# Mutating a minibinder against CDP-paratose 2-epimerase

The target is bacterial CDP-paratose 2-epimerase.

Target sequence: MHEYYNEIVVPEKIQTVFEFFNTPENLQELMPSFMSFKLLTPGKLETKEGAVFDYIVKVFGIPNRWTTYITDYDPPYSFADIQLKGPNSYWHHVHTFKEVDNGTLVSDHIHYILPFGLIGKLGKAVVMGPLINSLFNHRSKVIKDKFGSV

Starting minibinder: SDLEAFERFMRYLARFVQVRLRNGLSTRREALRLFRREARRFIRRRGITNPRLRREMFRIIRRFLRRFRR

This is the structural model for those sequences.
């Protein structure tokens, strides 16, 4: 079992920040150049407990099917998603938003298990760990560009 | 079919909560609560009102719950 945690503070109101992350169409904006998300679920999407979103996720041009399921939903403070289908054997991502003196604290907490047959430590050290770090470093830069820095 | 989709979802959910239990991410009580909650949510979200179909789905739930008790 691997774990990832990240937090940043942005000088914006919690409702504004939450709505950005609560909109599935915005995920592509957060992707670094080696990744893309393509939303497959048609129509106007409503995020809520039990919502399901289908994507094609490309990593270095290699496509993977990813199905997100929202397990917990407490706007504007948090939501959690799991991977019903995708490359990981286990995926649980908690998004947390907290009002702080100079804006909104945005936190991401992920627990994951790599695919079958891959040794977790080696896979994390060589492939998944660096990819997750790169993704969230880029994500943090995009968020700061969009909402400002504190 | 709805019943096939439900059984696939329940199998996934059973594995998901088992992983949480094995890794100390939830207590047994929390895992069972999550499992029951998500099963009922599936039935509600899909608008399952047919009494025969609901009985079949609850039978599936009970089958999986016996595994969690031992």
């Amino acid at each position: 079992m691997h774990e990832y945690y990240n937090e940043i503070v942005v000088p914006e109101k919690i409702q504004t920040v939450f709505e950005f992350f609560n909109t599935p169409e915005n995920l592509q904006e957060l992707m670094p150049s080696f990744m893309s998300f393509k939303l497959l679920t048609p129509g106007k999407l409503e995020t809520k407990e039990g919502a399901v979103f289908d994507y094609i996720v490309k990593v270095f041009g290699i496509p993977n099917r990813w199905t997100t399921y929202i397990t917990d939903y407490d706007p504007p403070y948090s939501f959690a998603d799991i991977q019903l289908k995708g490359p990981n054997s286990y995926w649980h991502h908690v998004h947390t938003f907290k009002e702080v003196d100079n804006g909104t604290l945005v936190s991401d907490h992920i627990h994951y298990i790599l695919p079958f047959g891959l040794i977790g430590k080696l896979g994390k050290a060589v492939v998944m760990g660096p990819l997750i770090n790169s993704l969230f470093n880029h994500r943090s830069k995009v968020i700061k560009d969009k909402f400002g820095s504190v | 079919s709805d019943l096939e989709a439900f059984e696939r979802f329940m199998r996934y959910l059973a594995r998901f909560v088992q992983v949480r239990l094995r890794n100390g991410l939830s207590t047994r009580r929390e895992a069972l609560r999550l499992f029951r909650r998500e099963a009922r949510r599936f039935i509600r979200r899909r608008g399952i009102t047919n009494p025969r179909l609901r009985r079949e789905m609850f039978r599936i739930i009970r089958r999986f719950l016996r595994r969690f008790r031992r």

All structures and binding outcomes here are computed predictions, and none has been measured.

## 1. V19W + L25N + R45I

In the starting binder, Val19 on helix 1 rests against target Tyr90, loop residue Leu25 meets target His111, and Arg45 on helix 2 hydrogen-bonds to the backbone of target Gly50. The design ranks far below the start, which remains the running best. It cannot be placed reliably on the target. The bulk of tryptophan, a more polar loop or the loss of arginine's hydrogen bond could each contribute.

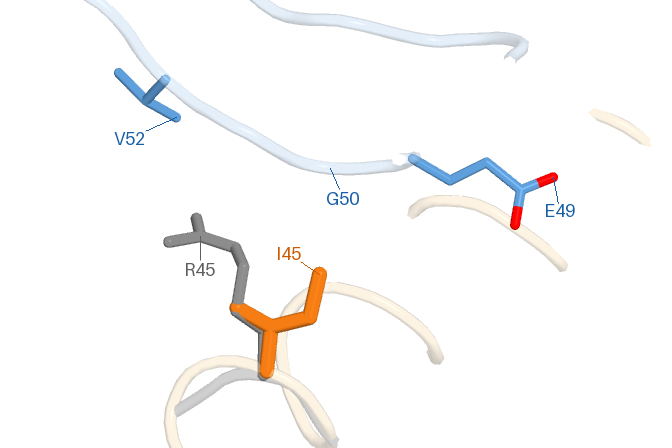
R45I laid onto the starting pose, with the old side chain gray, the new one orange and target Glu49, Gly50 and Val52 blue. Dashes in these pictures mark polar contacts in a single prediction; a bond that most other predictions lack is treated as absent in the text.

## 2. Y12R + V17A + F64Y

Binder Tyr12 lies across target Ile82, Gln83 and Leu84 and hydrogen-bonds to the Gln83 backbone, while binder Val17 and Phe64 make no lasting target contact. Predicted binding is weaker than for the running best. Arg12 touches target Leu84 and the similarly charged Lys85. The other two positions stay off the interface but could alter the binder's own packing, so the loss cannot be assigned to Arg12.

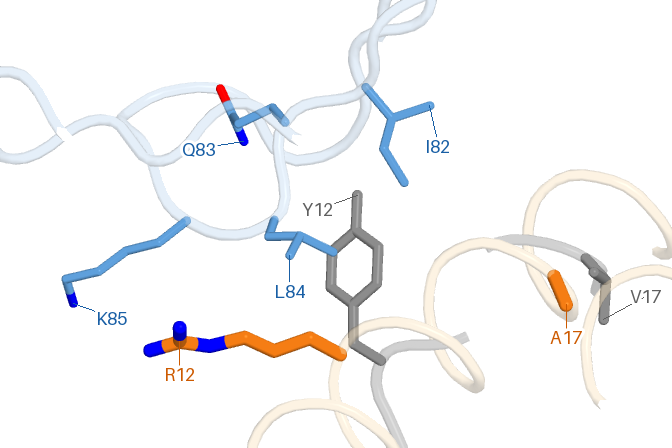
Y12R + V17A with target Ile82, Gln83, Leu84 and Lys85.

## 3. F9L + R45L

Phe9 on binder helix 1 sits against target Tyr69 and Leu84, and binder Arg45 bonds to the target backbone at Gly50. The pair underperforms badly in silico, leaving no dependable pose. Leucine's side chain cannot replace the arginine's hydrogen bond, a possible cause that is not separated from the change at position 9.

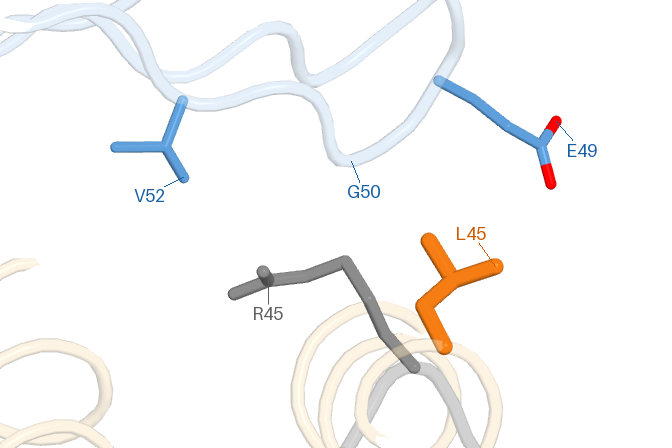
R45L with target Glu49, Gly50 and Val52.

## 4. R37L + R41D

Both arginines project from binder helix 2 and hydrogen-bond to the backbone of target Thr71. Arg37 also forms a salt bridge with target Asp72, and Arg41 leans on target Glu49. The modelled interaction gets much weaker, and the binder's placement becomes uncertain. Removing two positive charges and adding a negative one probably suits this acidic patch poorly.

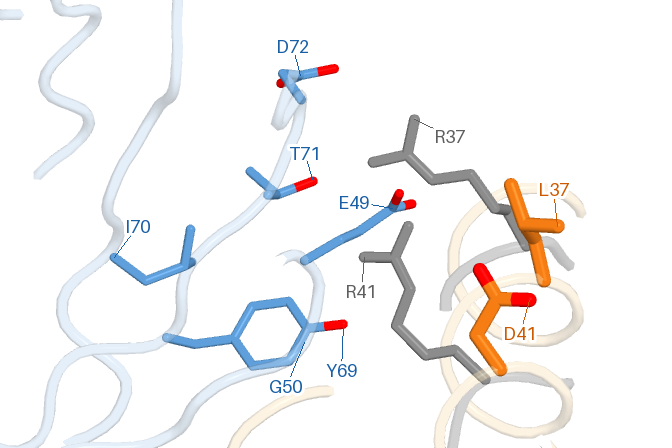
R37L + R41D with target Glu49, Tyr69, Thr71 and Asp72.

## 5. F16V + R37P

Binder Phe16 covers target Ile82, Tyr90 and His92, while binder Arg37 holds target Thr71 and Asp72. These mutations are predicted to weaken binding sharply, and no convincing complex emerges. Valine offers less surface than an aromatic ring, and proline removes a charge and may distort helix 2, so either could be responsible.

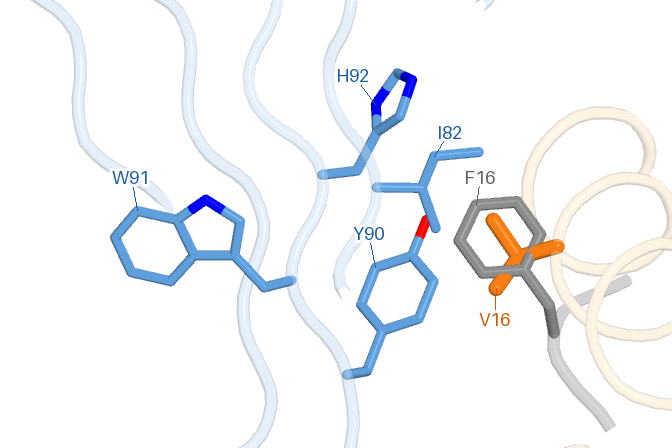
F16V with target Ile82, Tyr90, Trp91 and His92.

## 6. E38L + R45T

On binder helix 2, Glu38 touches and hydrogen-bonds to target Tyr69, and Arg45 reaches the backbone of target Gly50. The design ranks far lower than the running best. Leu38 contacts target Tyr69 and Thr71, bonding to Tyr69 through its own backbone, while Thr45 only grazes target Glu49 and Gly50. The added nonpolar contact apparently fails to offset the lost side-chain hydrogen bonds.

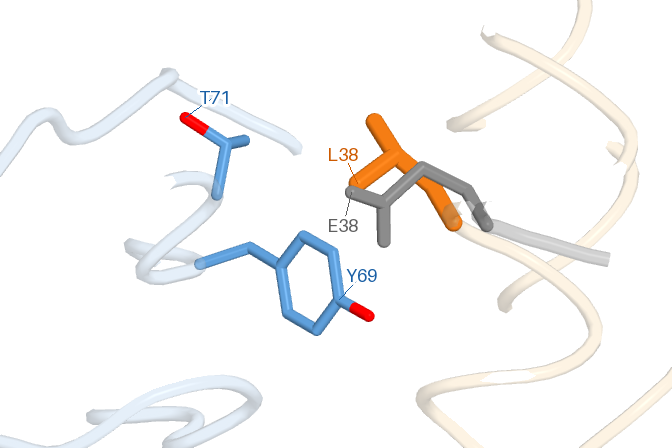
E38L with target Tyr69 and Thr71.

## 7. F9L + R37K + E38N

Binder Phe9 and Glu38 both contact target Tyr69, and binder Arg37 engages target Thr71 and Asp72. Predicted binding is far weaker, with no trustworthy pose to inspect. Lysine keeps the charge but lacks arginine's broad hydrogen-bonding group, and the other replacements are smaller than the originals, so the combined fit may suffer.

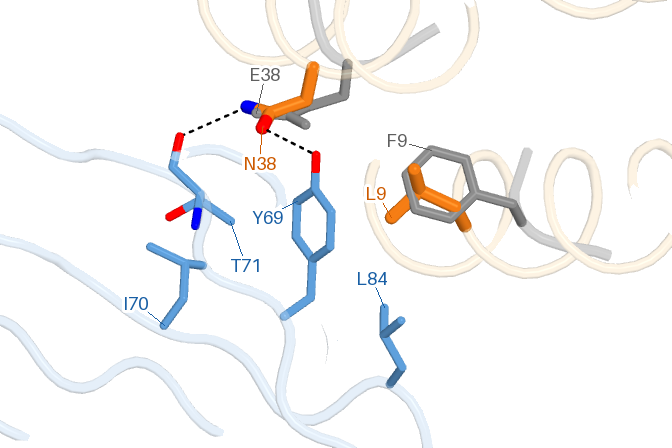
F9L + E38N with target Tyr69, Ile70, Thr71 and Leu84.

## 8. F16L + R20H + E38H

Binder Phe16 lies on target Ile82, Tyr90 and His92, while binder Arg20 and Glu38 hydrogen-bond to target Tyr90 and Tyr69, respectively. In silico, the design underperforms the running best by a wide margin.

Leu16 keeps the same neighbours, but His20 merely brushes target Tyr90 and His92. His38 bonds to target Glu49, Tyr69 and the Thr71 backbone, as binder Arg41 loses its own bond to Thr71. The smaller side chain at 16 and the missing hydrogen bond at 20 may outweigh the gains around position 38.

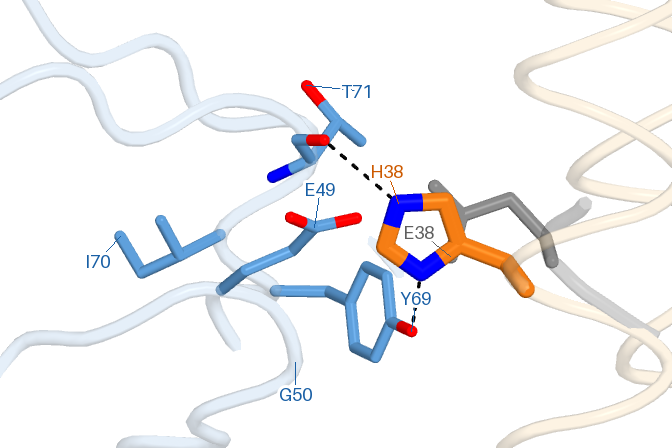
E38H with target Glu49, Tyr69 and Thr71.

## 9. R41V + R45N

Binder Arg41 touches target Glu49 and bonds to the Thr71 backbone, and binder Arg45, a helical turn away, bonds to target Gly50. The design outperforms the start in silico and becomes the running best, carrying both mutations forward.

Val41 still rests on target Glu49, and Asn45 hydrogen-bonds to that residue's backbone. Binder Arg37 gains a salt bridge with target Glu49 and shifts its Thr71 bond from backbone to side chain. The shorter residues may preserve a backbone anchor while letting Arg37 serve both target acids, although binder Glu38 now sits near the like charge of target Glu49.

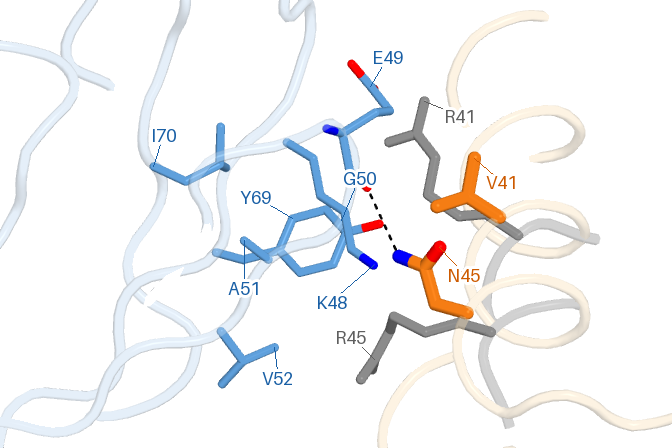
R41V + R45N with target Lys48, Glu49, Gly50 and Tyr69.

## 10. R8E + L13F + E38H

Arg8 and Leu13 on binder helix 1 have no stable target partner. Binder Glu38 bonds to target Tyr69 and Thr71 but lies against the acidic Glu49. The modelled interaction gets stronger, and all three mutations enter the running best.

Glu8 forms a salt bridge with target Lys85, and Phe13 reaches target Tyr69, Ile82 and Leu84. His38 bonds to target Tyr69 and the Thr71 backbone, while binder Arg44 gains a salt bridge with target Glu49. Better charge pairing, fuller hydrophobic packing and relief of repulsion are all plausible contributors, though none is isolated.

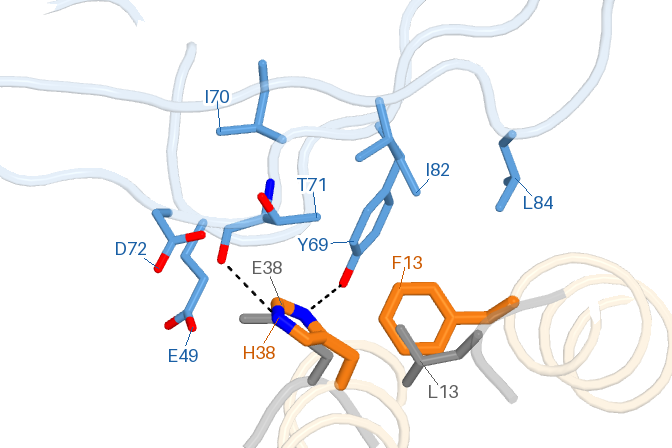
L13F + E38H with target Glu49, Tyr69, Thr71, Ile82 and Leu84.

## 11. R15E + F16Y + V41R

Binder Arg15 makes no persistent target contact, Phe16 touches target Ile82 and Tyr90, and Val41 touches target Glu49. Predicted binding is essentially unchanged, so the running best stands. Glu15 stays off the interface, and Tyr16 keeps the ring's contacts. Arg41 forms a salt bridge with target Glu49 as binder Arg44 loses its own, which suggests an exchange of partners with little net benefit.

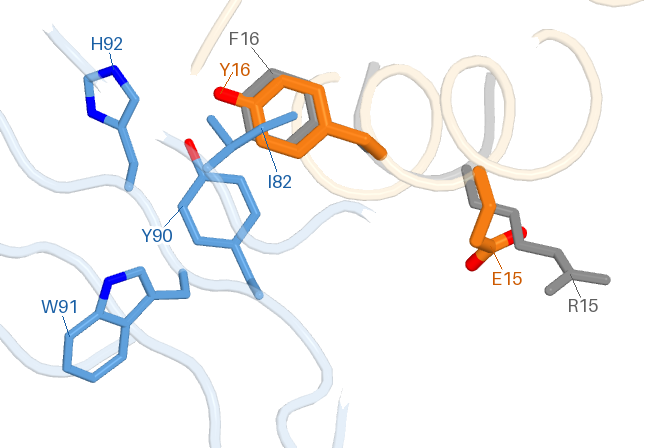
R15E + F16Y with target Ile82, Tyr90, Trp91 and His92.

## 12. F9Y + F16P + H38N

Binder Phe9 contacts target Tyr69 and Leu84, Phe16 contacts target Ile82 and Tyr90, and His38 spans target Glu49, Tyr69 and Thr71. This combination ranks far lower than the running best. Tyr9 moves to target Val52, Asn38 retains only an unbonded contact with target Tyr69, and the salt bridge to target Lys85 disappears. Pro16 keeps its neighbours but may bend helix 1, compounding the losses at position 38.

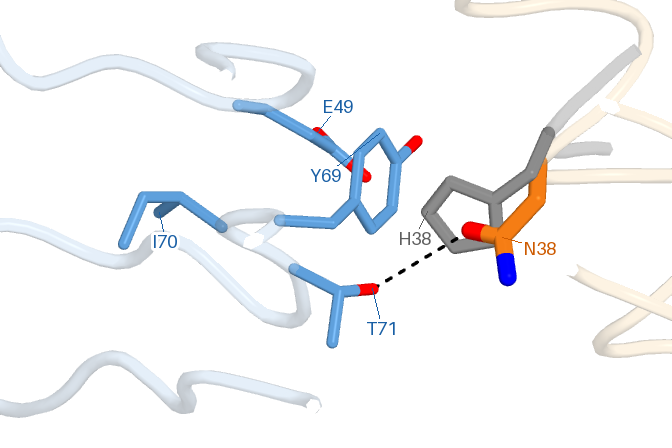
H38N with target Glu49, Tyr69, Ile70 and Thr71.

## 13. F9Q + F16Y + R20K

Along binder helix 1, Phe9 meets target Tyr69 and Leu84, Phe16 meets target Ile82 and Tyr90, and Arg20 bonds to that same Tyr90. The design ranks about level with the running best and is not adopted. Gln9 makes only glancing contact, while Tyr16 and Lys20 both hydrogen-bond to target Tyr90. The ring at position 9 may be dispensable here, or the added bond may compensate for its loss.

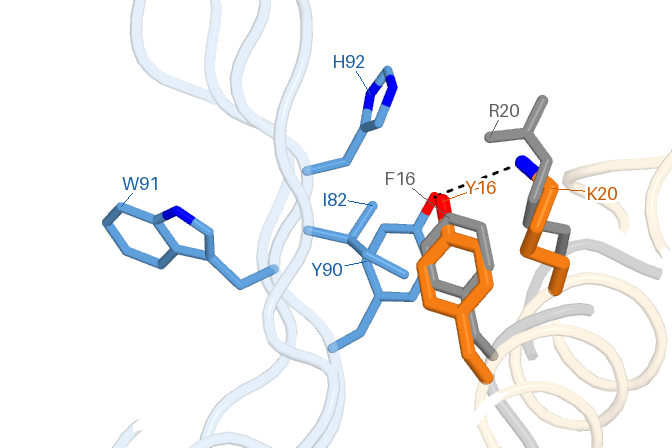
F16Y + R20K with target Ile82, Tyr90, Trp91 and His92.

## 14. E8A + L25P + R37D

Binder Glu8 pairs with target Lys85, Leu25 rests on target Met1 and Tyr90, and Arg37 bridges target Glu49 and Asp72 while bonding to the Thr71 backbone. The mutations are predicted to weaken binding. Ala8 and Asp37 have no lasting partners, and Pro25 scarcely reaches target Met1. Lost salt bridges are a likely cause, particularly as aspartate brings a negative charge to an acidic patch.

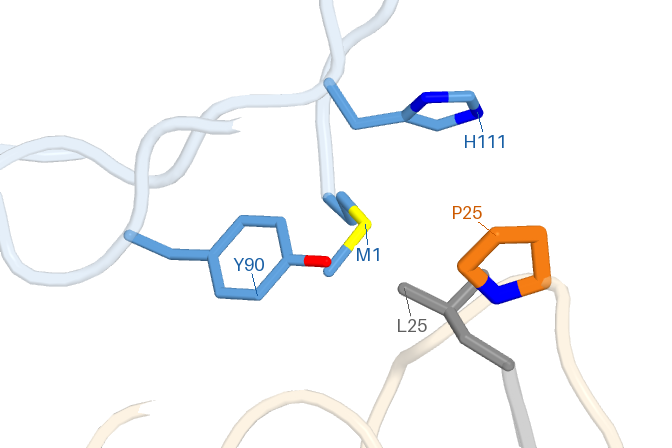
L25P with target Met1, Tyr90 and His111.

## 15. E8Y + H38N

Binder Glu8 supplies the salt bridge to target Lys85, and binder His38 bonds to target Tyr69 and the Thr71 backbone. The modelled interaction gets far weaker. Tyr8 hardly meets target Lys85, and Asn38 keeps a bond to target Tyr69 but loses Glu49 and Thr71. Binder Phe13 also slips from target Leu84 toward Thr71. Losing a charge pair together with histidine's wider contacts probably loosens the seating of both helices.

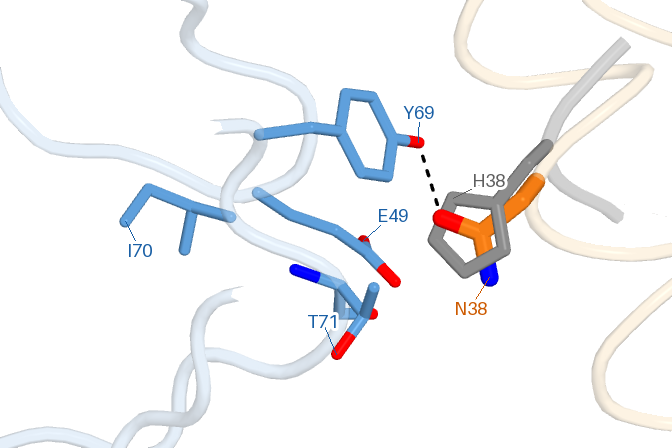
H38N with target Glu49, Tyr69, Ile70 and Thr71.

## 16. E8R + Y12R + Q18R

On binder helix 1, Glu8 pairs with target Lys85, Tyr12 lies against target Leu84 and Lys85, and Gln18 has no regular partner. The design performs about as well in silico as the running best, which is retained. Arg8 and Arg18 make no sustained contact, while Arg12 keeps the tyrosine's neighbours despite the like charge of target Lys85. The contacts do not explain why the poorer charge pairing costs so little.

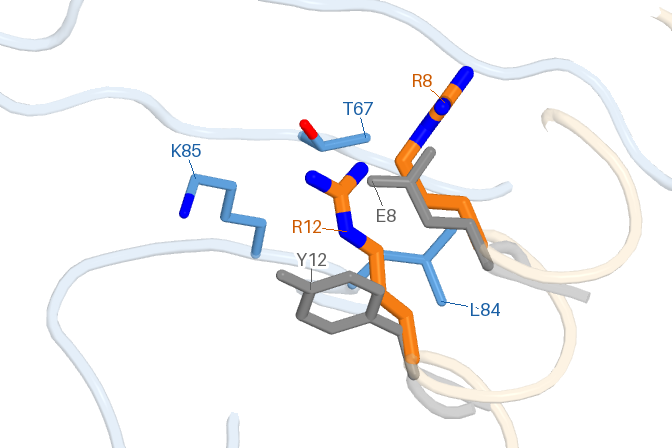
E8R + Y12R with target Thr67, Leu84 and Lys85.

## The final design and what the predictions favor

The overall best is design 10, which carries R8E + L13F + E38H + R41V + R45N. It ranks far higher than the start, and its interface is predicted with confidence.

Final sequence: SDLEAFEEFMRYFARFVQVRLRNGLSTRREALRLFRRHARVFIRNRGITNPRLRREMFRIIRRFLRRFRR

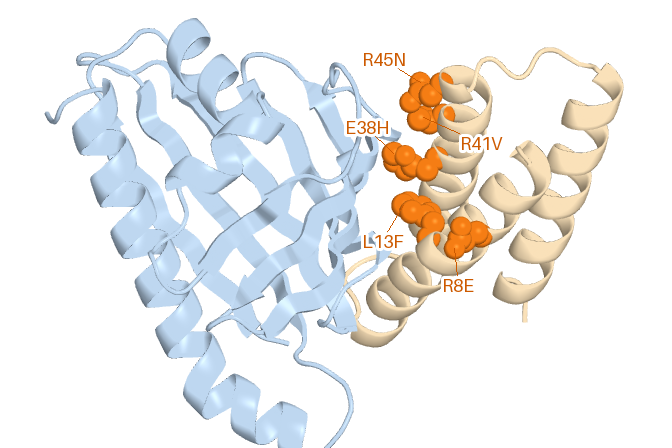
The final complex, with the target pale blue, the binder pale orange and the side chains that differ from the start as orange spheres.

On binder helix 1, the predictions favor aromatic side chains at positions 13 and 16, covering target Tyr69, Ile82, Leu84 and Tyr90. Phenylalanine or tyrosine suits position 16, and a long hydrogen-bond donor, arginine or lysine, suits position 20 opposite target Tyr90. Binder Glu8, Phe9 and Tyr12 extend the interface, but each is replaced in some design without a clear predicted cost.

On binder helix 2, they favor Arg37 between target Glu49 and Asp72, and histidine at 38 bonding to target Tyr69 and Thr71, although that histidine does not rescue design 8. Position 41 accepts valine or arginine, and position 45 does best with a side chain that bonds to the target backbone, as asparagine does.

The predictions argue against aspartate at binder positions 37 or 41, proline within the contacting helices, smaller nonaromatic residues at 16, asparagine at 38, and isoleucine, leucine or threonine at 45. Because every design changes several residues at once, these preferences remain inferences from combinations.